# Editing a minibinder against the deamidase CheD

A cysteine at the end of a short glycine- and serine-containing loop is the landmark of this site on CheD, a probable chemoreceptor glutamine deamidase from bacteria. The binder has 63 residues and meets it mainly through two helices. Every structure and outcome here is computed, not measured.

Target sequence: MLKRIVVGISDMKISARASEVLVTHSLGSCLGLAAWDAGARVGGLIHCLLPKATGPDVKNPNMYVNVGVPAMIRKMLSKGCTKEGLVFRAAGCARMLGIQNQFDTGSQNLAMLEALFAKNGVKLAAKDVGGSIPRTMYLCMDTGQVTITSQGKEWLL

Starting binder: MTKEEFLEEAKKLARKLKKKFKESGYSERQKRIIKEAALQQFAGFYFDDKELIEKIKRLFESV

At the start, Gln41 on the binder's second helix hydrogen bonds to the backbone of target Ser26, Gly28, Ser29 and Cys30, which I'll call the cysteine loop. The first helix lies against target Ile9 and Asn60. Each mutant is made from the template, meaning the best design so far, and its edits are carried forward only if it beats that template.

## Serine 24 to leucine, phenylalanine 47 to methionine

Versus the template, this mutant is predicted to be about as good a binder. Leu24, on the binder's first helix, rests against target Lys59, which serine only grazes, and loop residue Met47 takes over phenylalanine's contact with target Gly98. Hydrogen bonds to the backbone of target Ser10 and Thr54 disappear, possibly cancelling the extra packing.

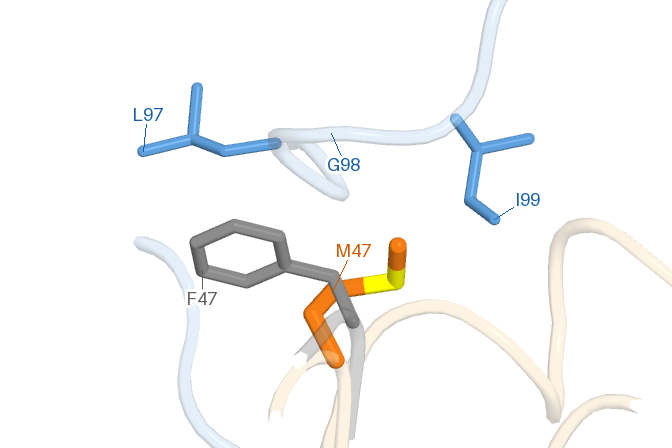
Phenylalanine 47 to methionine, with the old side chain gray, the new one orange and target Leu97, Gly98 and Ile99 blue. The close-ups each come from a single predicted structure, whose polar contacts are dashed; the text follows the consensus of the predictions, so the two can differ.

## Glutamine 30 to glutamate, phenylalanine 47 to proline

Introduced into the template, these edits produce a large predicted loss in binding. Binder Gln30, on the second helix, hydrogen bonds to the backbone of target Thr54. Glutamate cannot donate a hydrogen bond, and proline restricts the binder's loop, but the mutant cannot be placed reliably on the target, so there are no new contacts to support either explanation.

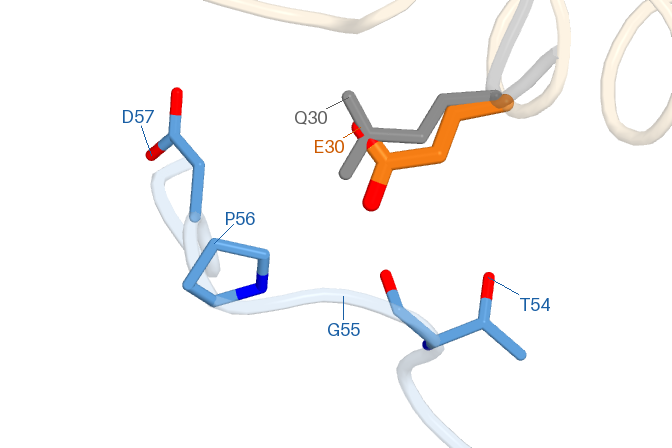
Glutamine 30 to glutamate, overlaid on the earlier design's pose, near target Thr54 and Asp57.

## Lysine 20 to isoleucine, glutamine 41 to asparagine

As a result of these edits, predicted affinity rises sharply. Binder Ile20 gives up lysine's hydrogen bond to target Asn60 but still leans on it. Binder Asn41 keeps glutamine's bonds to the cysteine loop and adds one from its own backbone to target Ser29, while its neighbour Phe42 gains contact with target Ser26. The shorter amide may let the helix sit closer, though either edit could be responsible. This mutant becomes the template.

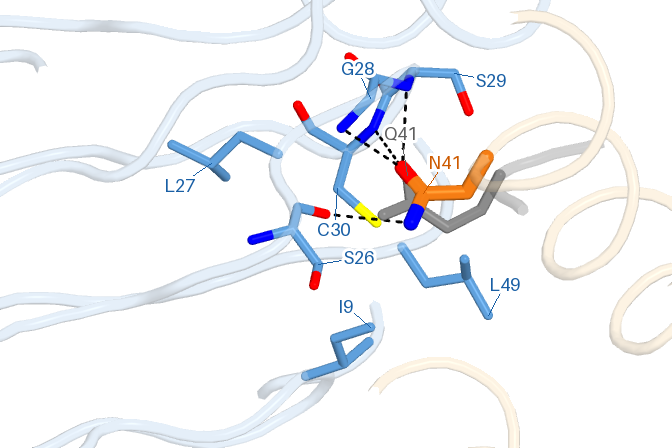
Glutamine 41 to asparagine beside target Ser26, Gly28, Ser29 and Cys30.

## Leucine 17 to lysine, arginine 29 to lysine

Against the template, this mutant is expected to be a much weaker binder. Binder position 29 has no lasting target contact before or after. Binder Leu17 only brushes target Met63, whereas Lys17 hydrogen bonds to target Ser10, and binder Tyr26 loses its bond to target Asn60. Partly burying a charge plausibly costs more than the new bond repays.

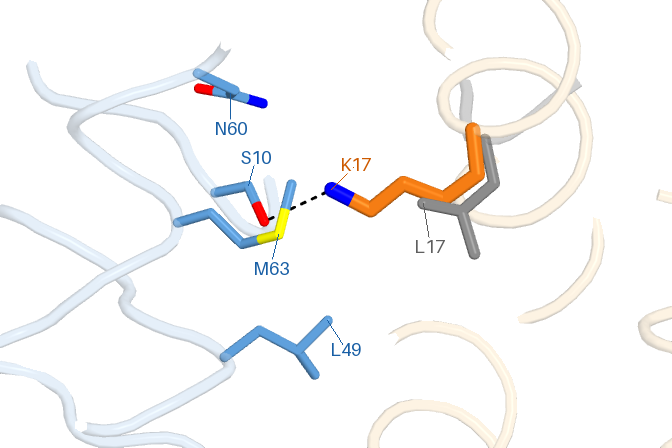
Leucine 17 to lysine among target Ser10, Leu49, Asn60 and Met63.

## Serine 24 to glutamate, isoleucine 34 to threonine

Placed in the template, this pair produces a predicted gain in binding. Where serine hardly reaches target Lys59, binder Glu24 lies against target Val58, Lys59 and Tyr64, hydrogen bonding to the backbone of Lys59 and Asn60 and the side chains of Asn60 and Tyr64. A carboxylate seems well suited to that cluster of donors.

Binder Thr34 keeps isoleucine's contact with target Leu50 but leaves Met63. The pose shifts, and binder Glu23 and Tyr26 now bond to target Asn60 and Tyr64 respectively. Both edits enter the template.

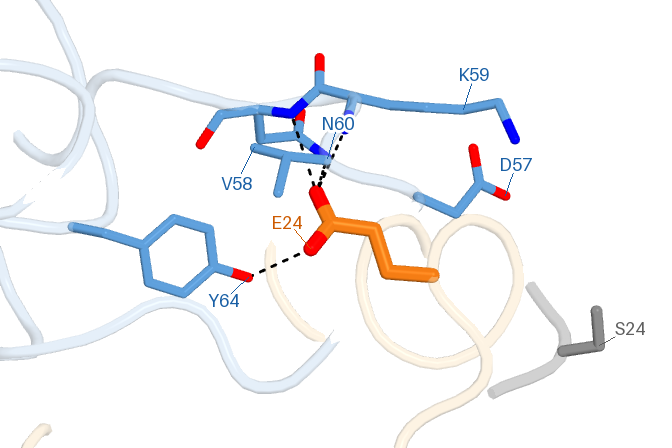
Serine 24 to glutamate near target Lys59, Asn60 and Tyr64, with the old binder overlaid on the new pose.

## Glutamate 24 to histidine, alanine 37 to tryptophan

With these edits, predicted affinity is lost. Binder His24 touches target Lys59 but makes none of glutamate's hydrogen bonds. Binder Trp37 spreads over target Leu50, Pro51, Phe103, Thr105 and Gln108, yet lacks alanine's backbone bond to target Ser29. The added bulk apparently fails to make up for the polar contacts.

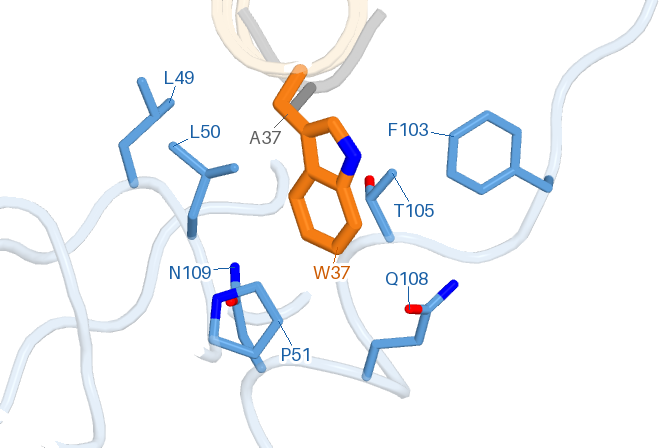
Alanine 37 to tryptophan with target Leu50, Pro51, Phe103 and Thr105.

## Alanine 43 to glycine, phenylalanine 45 to methionine

Compared with the template, this mutant is modelled as an equally good binder. Binder Gly43 nearly loses alanine's contact with target Ile99, and binder Met45 abandons phenylalanine's packing against target Ser26, Leu27 and Pro134. Binder Tyr46 picks up Pro134, which may compensate.

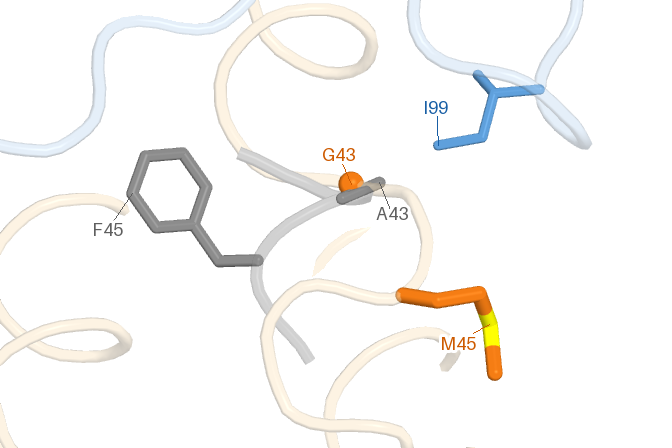
Phenylalanine 45 to methionine and alanine 43 to glycine with target Ile99, the old binder overlaid on the new pose.

## Leucine 13 to phenylalanine, phenylalanine 47 to proline

Introduced into the template, these edits produce no net change in predicted binding. Binder Phe13 covers target Ile9 and Leu49 as leucine does, so either hydrophobe seems to suit that patch. Binder position 47 only skims the target before and after. Proline's harmlessness here hints that glutamine 30 to glutamate drives the earlier loss, although the template differs.

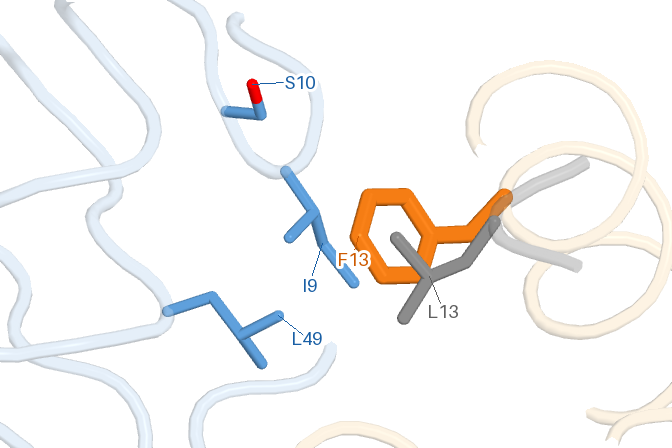
Leucine 13 to phenylalanine beside target Ile9, Ser10 and Leu49.

## Phenylalanine 42 to tyrosine, alanine 43 to valine

As a result of this pair, computed affinity is neither gained nor lost. Binder Tyr42 holds target Ile9 but lets go of Ser26, and binder Val43 sits on target Ile99 just as alanine does. Binder Asn41 trades some hydrogen bonding for packing at the cysteine loop, apparently an even exchange.

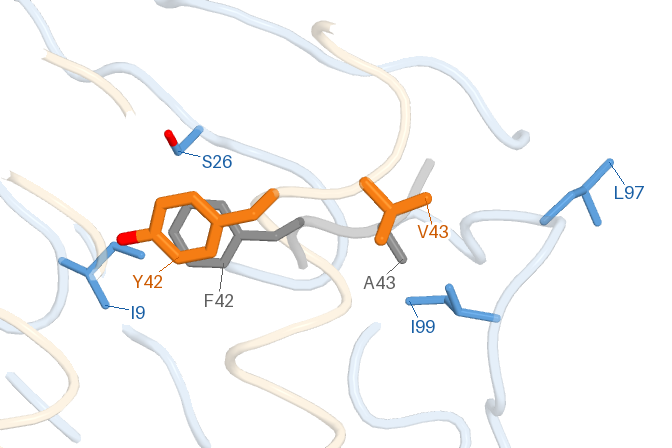
Phenylalanine 42 to tyrosine and alanine 43 to valine with target Ile9, Ser26 and Ile99.

## Leucine 17 to arginine, glycine 44 to isoleucine

Versus the template, this mutant is predicted to bind far more weakly. Both binder positions go from glancing contact to real packing, Arg17 on target Met63 and Ile44 on target Gly28, Met96, Ile133 and Pro134. However, binder Glu23 and Glu24 lose bonds to target Asn60. A positive charge at 17 is again suspect, and the branched isoleucine may also crowd the cysteine loop.

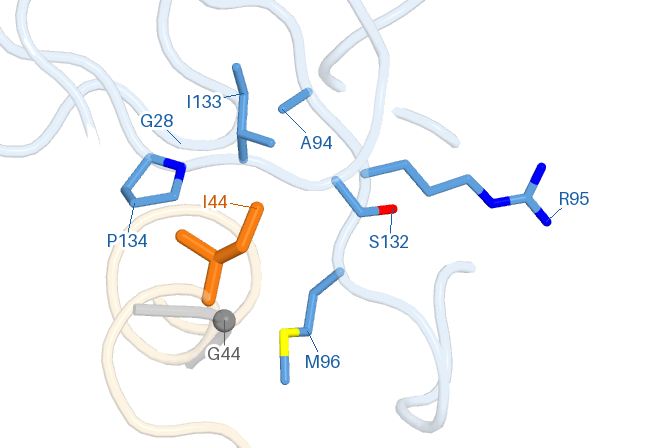
Glycine 44 to isoleucine among target Gly28, Met96, Ile133 and Pro134.

## Asparagine 41 to serine, phenylalanine 42 to valine

Built into the template, these edits leave predicted binding about the same. Binder Ser41 drops the bond to target Ser26 but still bonds to the backbone of Ser29 and Cys30. Binder Val42 scarcely reaches target Ile9 and Ser26, where phenylalanine packs. A small polar residue at 41 seems enough to hold the loop.

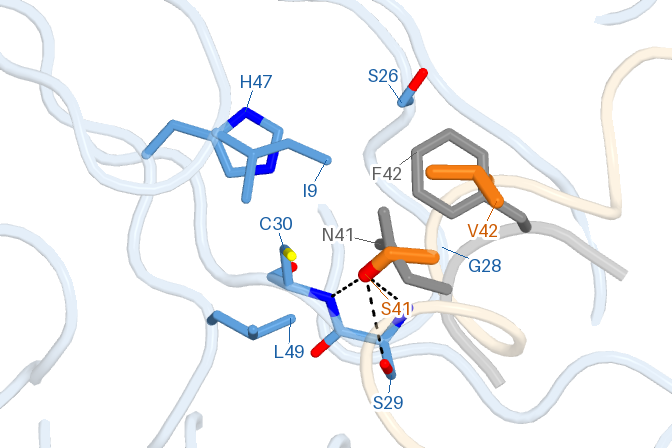
Asparagine 41 to serine and phenylalanine 42 to valine with target Ile9, Ser26, Ser29 and Cys30.

## Glutamate 24 to tyrosine, arginine 32 to phenylalanine

Following these edits, modelled affinity falls. Binder Phe32 settles against target Phe103, which arginine merely grazes. Binder Tyr24 lies on target Lys59 and Asn60 without glutamate's hydrogen bonds, and binder Glu23 releases Asn60. The lost network probably outweighs the new aromatic contact.

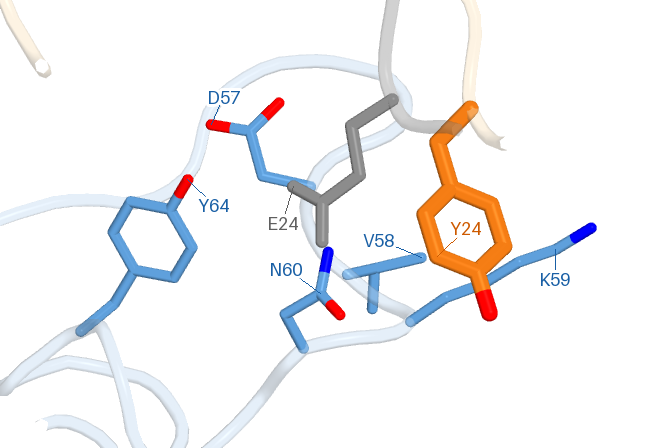
Glutamate 24 to tyrosine near target Lys59, Asn60 and Tyr64.

## Glutamine 40 to arginine, phenylalanine 42 to leucine

Next to the template, this mutant is expected to be a far weaker binder. Binder Gln40 bonds to the backbone of target Met96 and Ile99, whereas arginine bonds to Ile99 and Gln100 and leaves Met96. Binder Leu42 keeps target Ile9 but not Ser26, and bonds from the first helix to target Asn60 and Tyr64 are lost. Since position 42 accepts tyrosine and valine, the long, charged arginine is the likelier cause.

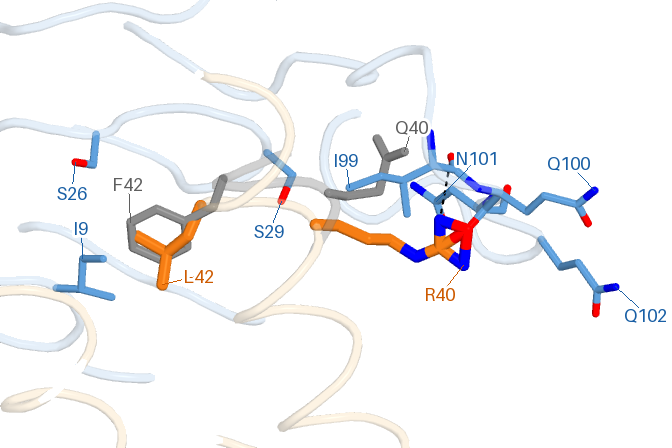
Glutamine 40 to arginine and phenylalanine 42 to leucine with target Ile9, Ile99, Gln100 and Asn101.

## Glutamate 24 to serine, asparagine 41 to glutamine

Put back into the template, these starting residues produce a large predicted loss in binding. Binder Ser24 forfeits glutamate's network around target Asn60. Binder Gln41 still bonds to the cysteine loop but lacks asparagine's main-chain bond with target Gly28. Binder Ile20 and Thr34 remain, so they appear unable to sustain the earlier gains by themselves.

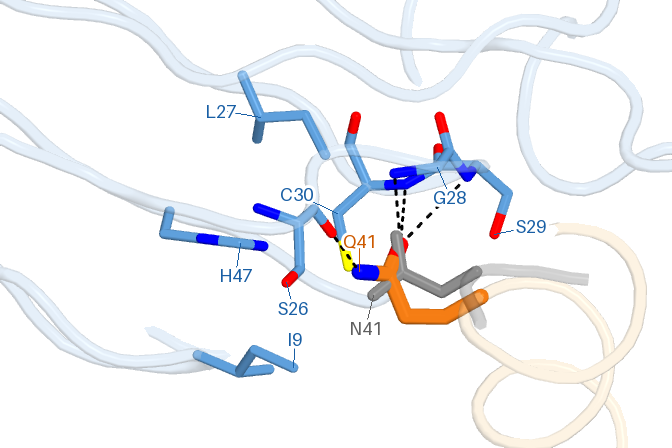
Asparagine 41 to glutamine beside target Ile9, Gly28, Ser29 and Cys30.

## Tyrosine 26 to histidine, alanine 37 to glutamate

As a result of these edits, much predicted affinity is lost. His26, in the binder's loop between the helices, keeps tyrosine's bond to target Tyr64 but not its packing on Leu50. Binder Glu37 bonds to target Thr105 while giving up alanine's contacts with target Ser29 and Leu49. It now lies against target Leu50, probably a poor setting for a charge.

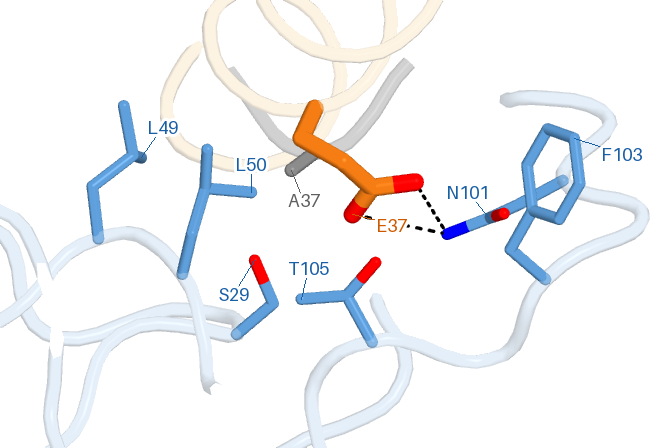
Alanine 37 to glutamate among target Ser29, Leu49, Leu50 and Thr105.

## Glutamate 23 to aspartate, glutamate 36 to methionine

Versus the template, this mutant is predicted to be the weaker binder. Binder Glu36 runs along target Gln100 through Phe103 and bonds to the backbone of Gln102 and Phe103, while methionine touches only Gln100. The shorter binder Asp23 swaps the bond to target Asn60 for one from its backbone to target Lys59. Either change could explain the drop.

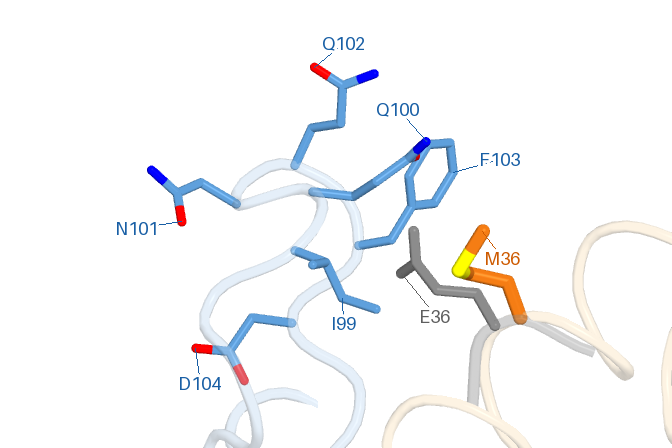
Glutamate 36 to methionine along target Gln100, Asn101, Gln102 and Phe103.

## Glutamate 24 to isoleucine, glutamine 40 to leucine

Added to the template, these edits produce a loss in computed binding. Binder Ile24 retains only the packing against target Lys59, and binder Leu40 rests on target Ser29, Met96 and Ile99. Neither side chain can hydrogen bond, so the target backbone groups that glutamate and glutamine engage may be left without partners.

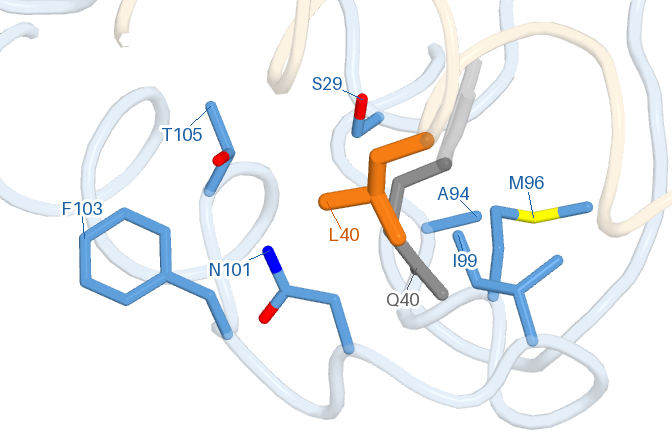
Glutamine 40 to leucine among target Ser29, Met96, Ile99 and Asn101.

## Glutamate 23 to histidine, glutamate 36 to leucine

With this pair, predicted affinity declines. Neither new side chain stays in touch with the target, so the glutamates' bonds to target Asn60, Gln102 and Phe103 go unreplaced. Binder Glu24 also loses its bonds to the backbone of target Lys59 and Asn60, suggesting that these contacts support one another.

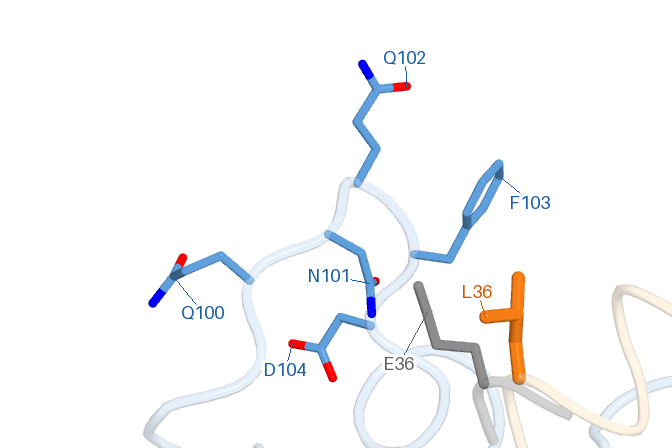
Glutamate 36 to leucine beside target Gln100, Asn101, Gln102 and Phe103.

## What CheD wants from a binder

The best design overall carries lysine 20 to isoleucine, serine 24 to glutamate, isoleucine 34 to threonine and glutamine 41 to asparagine. It is predicted to bind far better than the start, with a confidently modelled interface.

Final binder: MTKEEFLEEAKKLARKLKKIFKEEGYSERQKRITKEAALQNFAGFYFDDKELIEKIKRLFESV

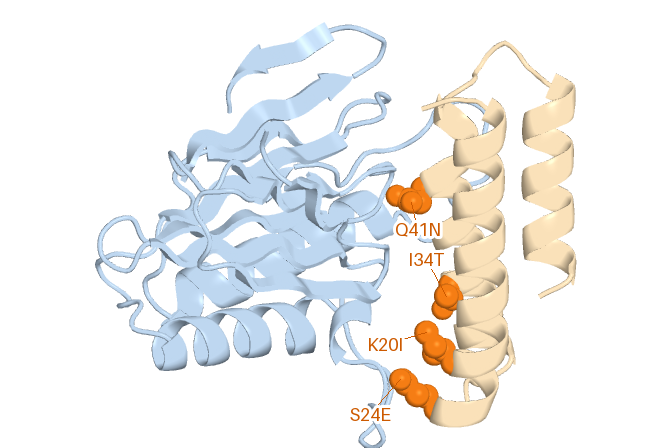
The final complex, with the target pale blue, the binder pale orange and side chains that differ from the start as orange spheres.

The predictions favor polar side chains that pair with the backbone of the target's loops, although paired edits make each assignment an inference. Binder position 41 suits a short polar residue, asparagine or serine, at the cysteine loop. Position 24 favors glutamate facing target Lys59, Asn60 and Tyr64, and every mutant that replaces it fares worse. Binder Glu23 and Tyr26 support that patch, while binder Glu36 and Gln40 hold the target backbone between Met96 and Phe103.

Around those anchors, the models favor a hydrophobe at binder position 13 against target Ile9 and Leu49, and a small alanine at binder position 37. Binder positions 42, 43, 45 and 47 tolerate some variation. The predictions argue against positive charge at binder positions 17 and 40, glutamate at 30 or 37, and possibly bulk at 44. Most consistently, they disfavor trading the hydrogen bonds of binder Glu24, Glu36 and Gln40 for hydrophobic contact.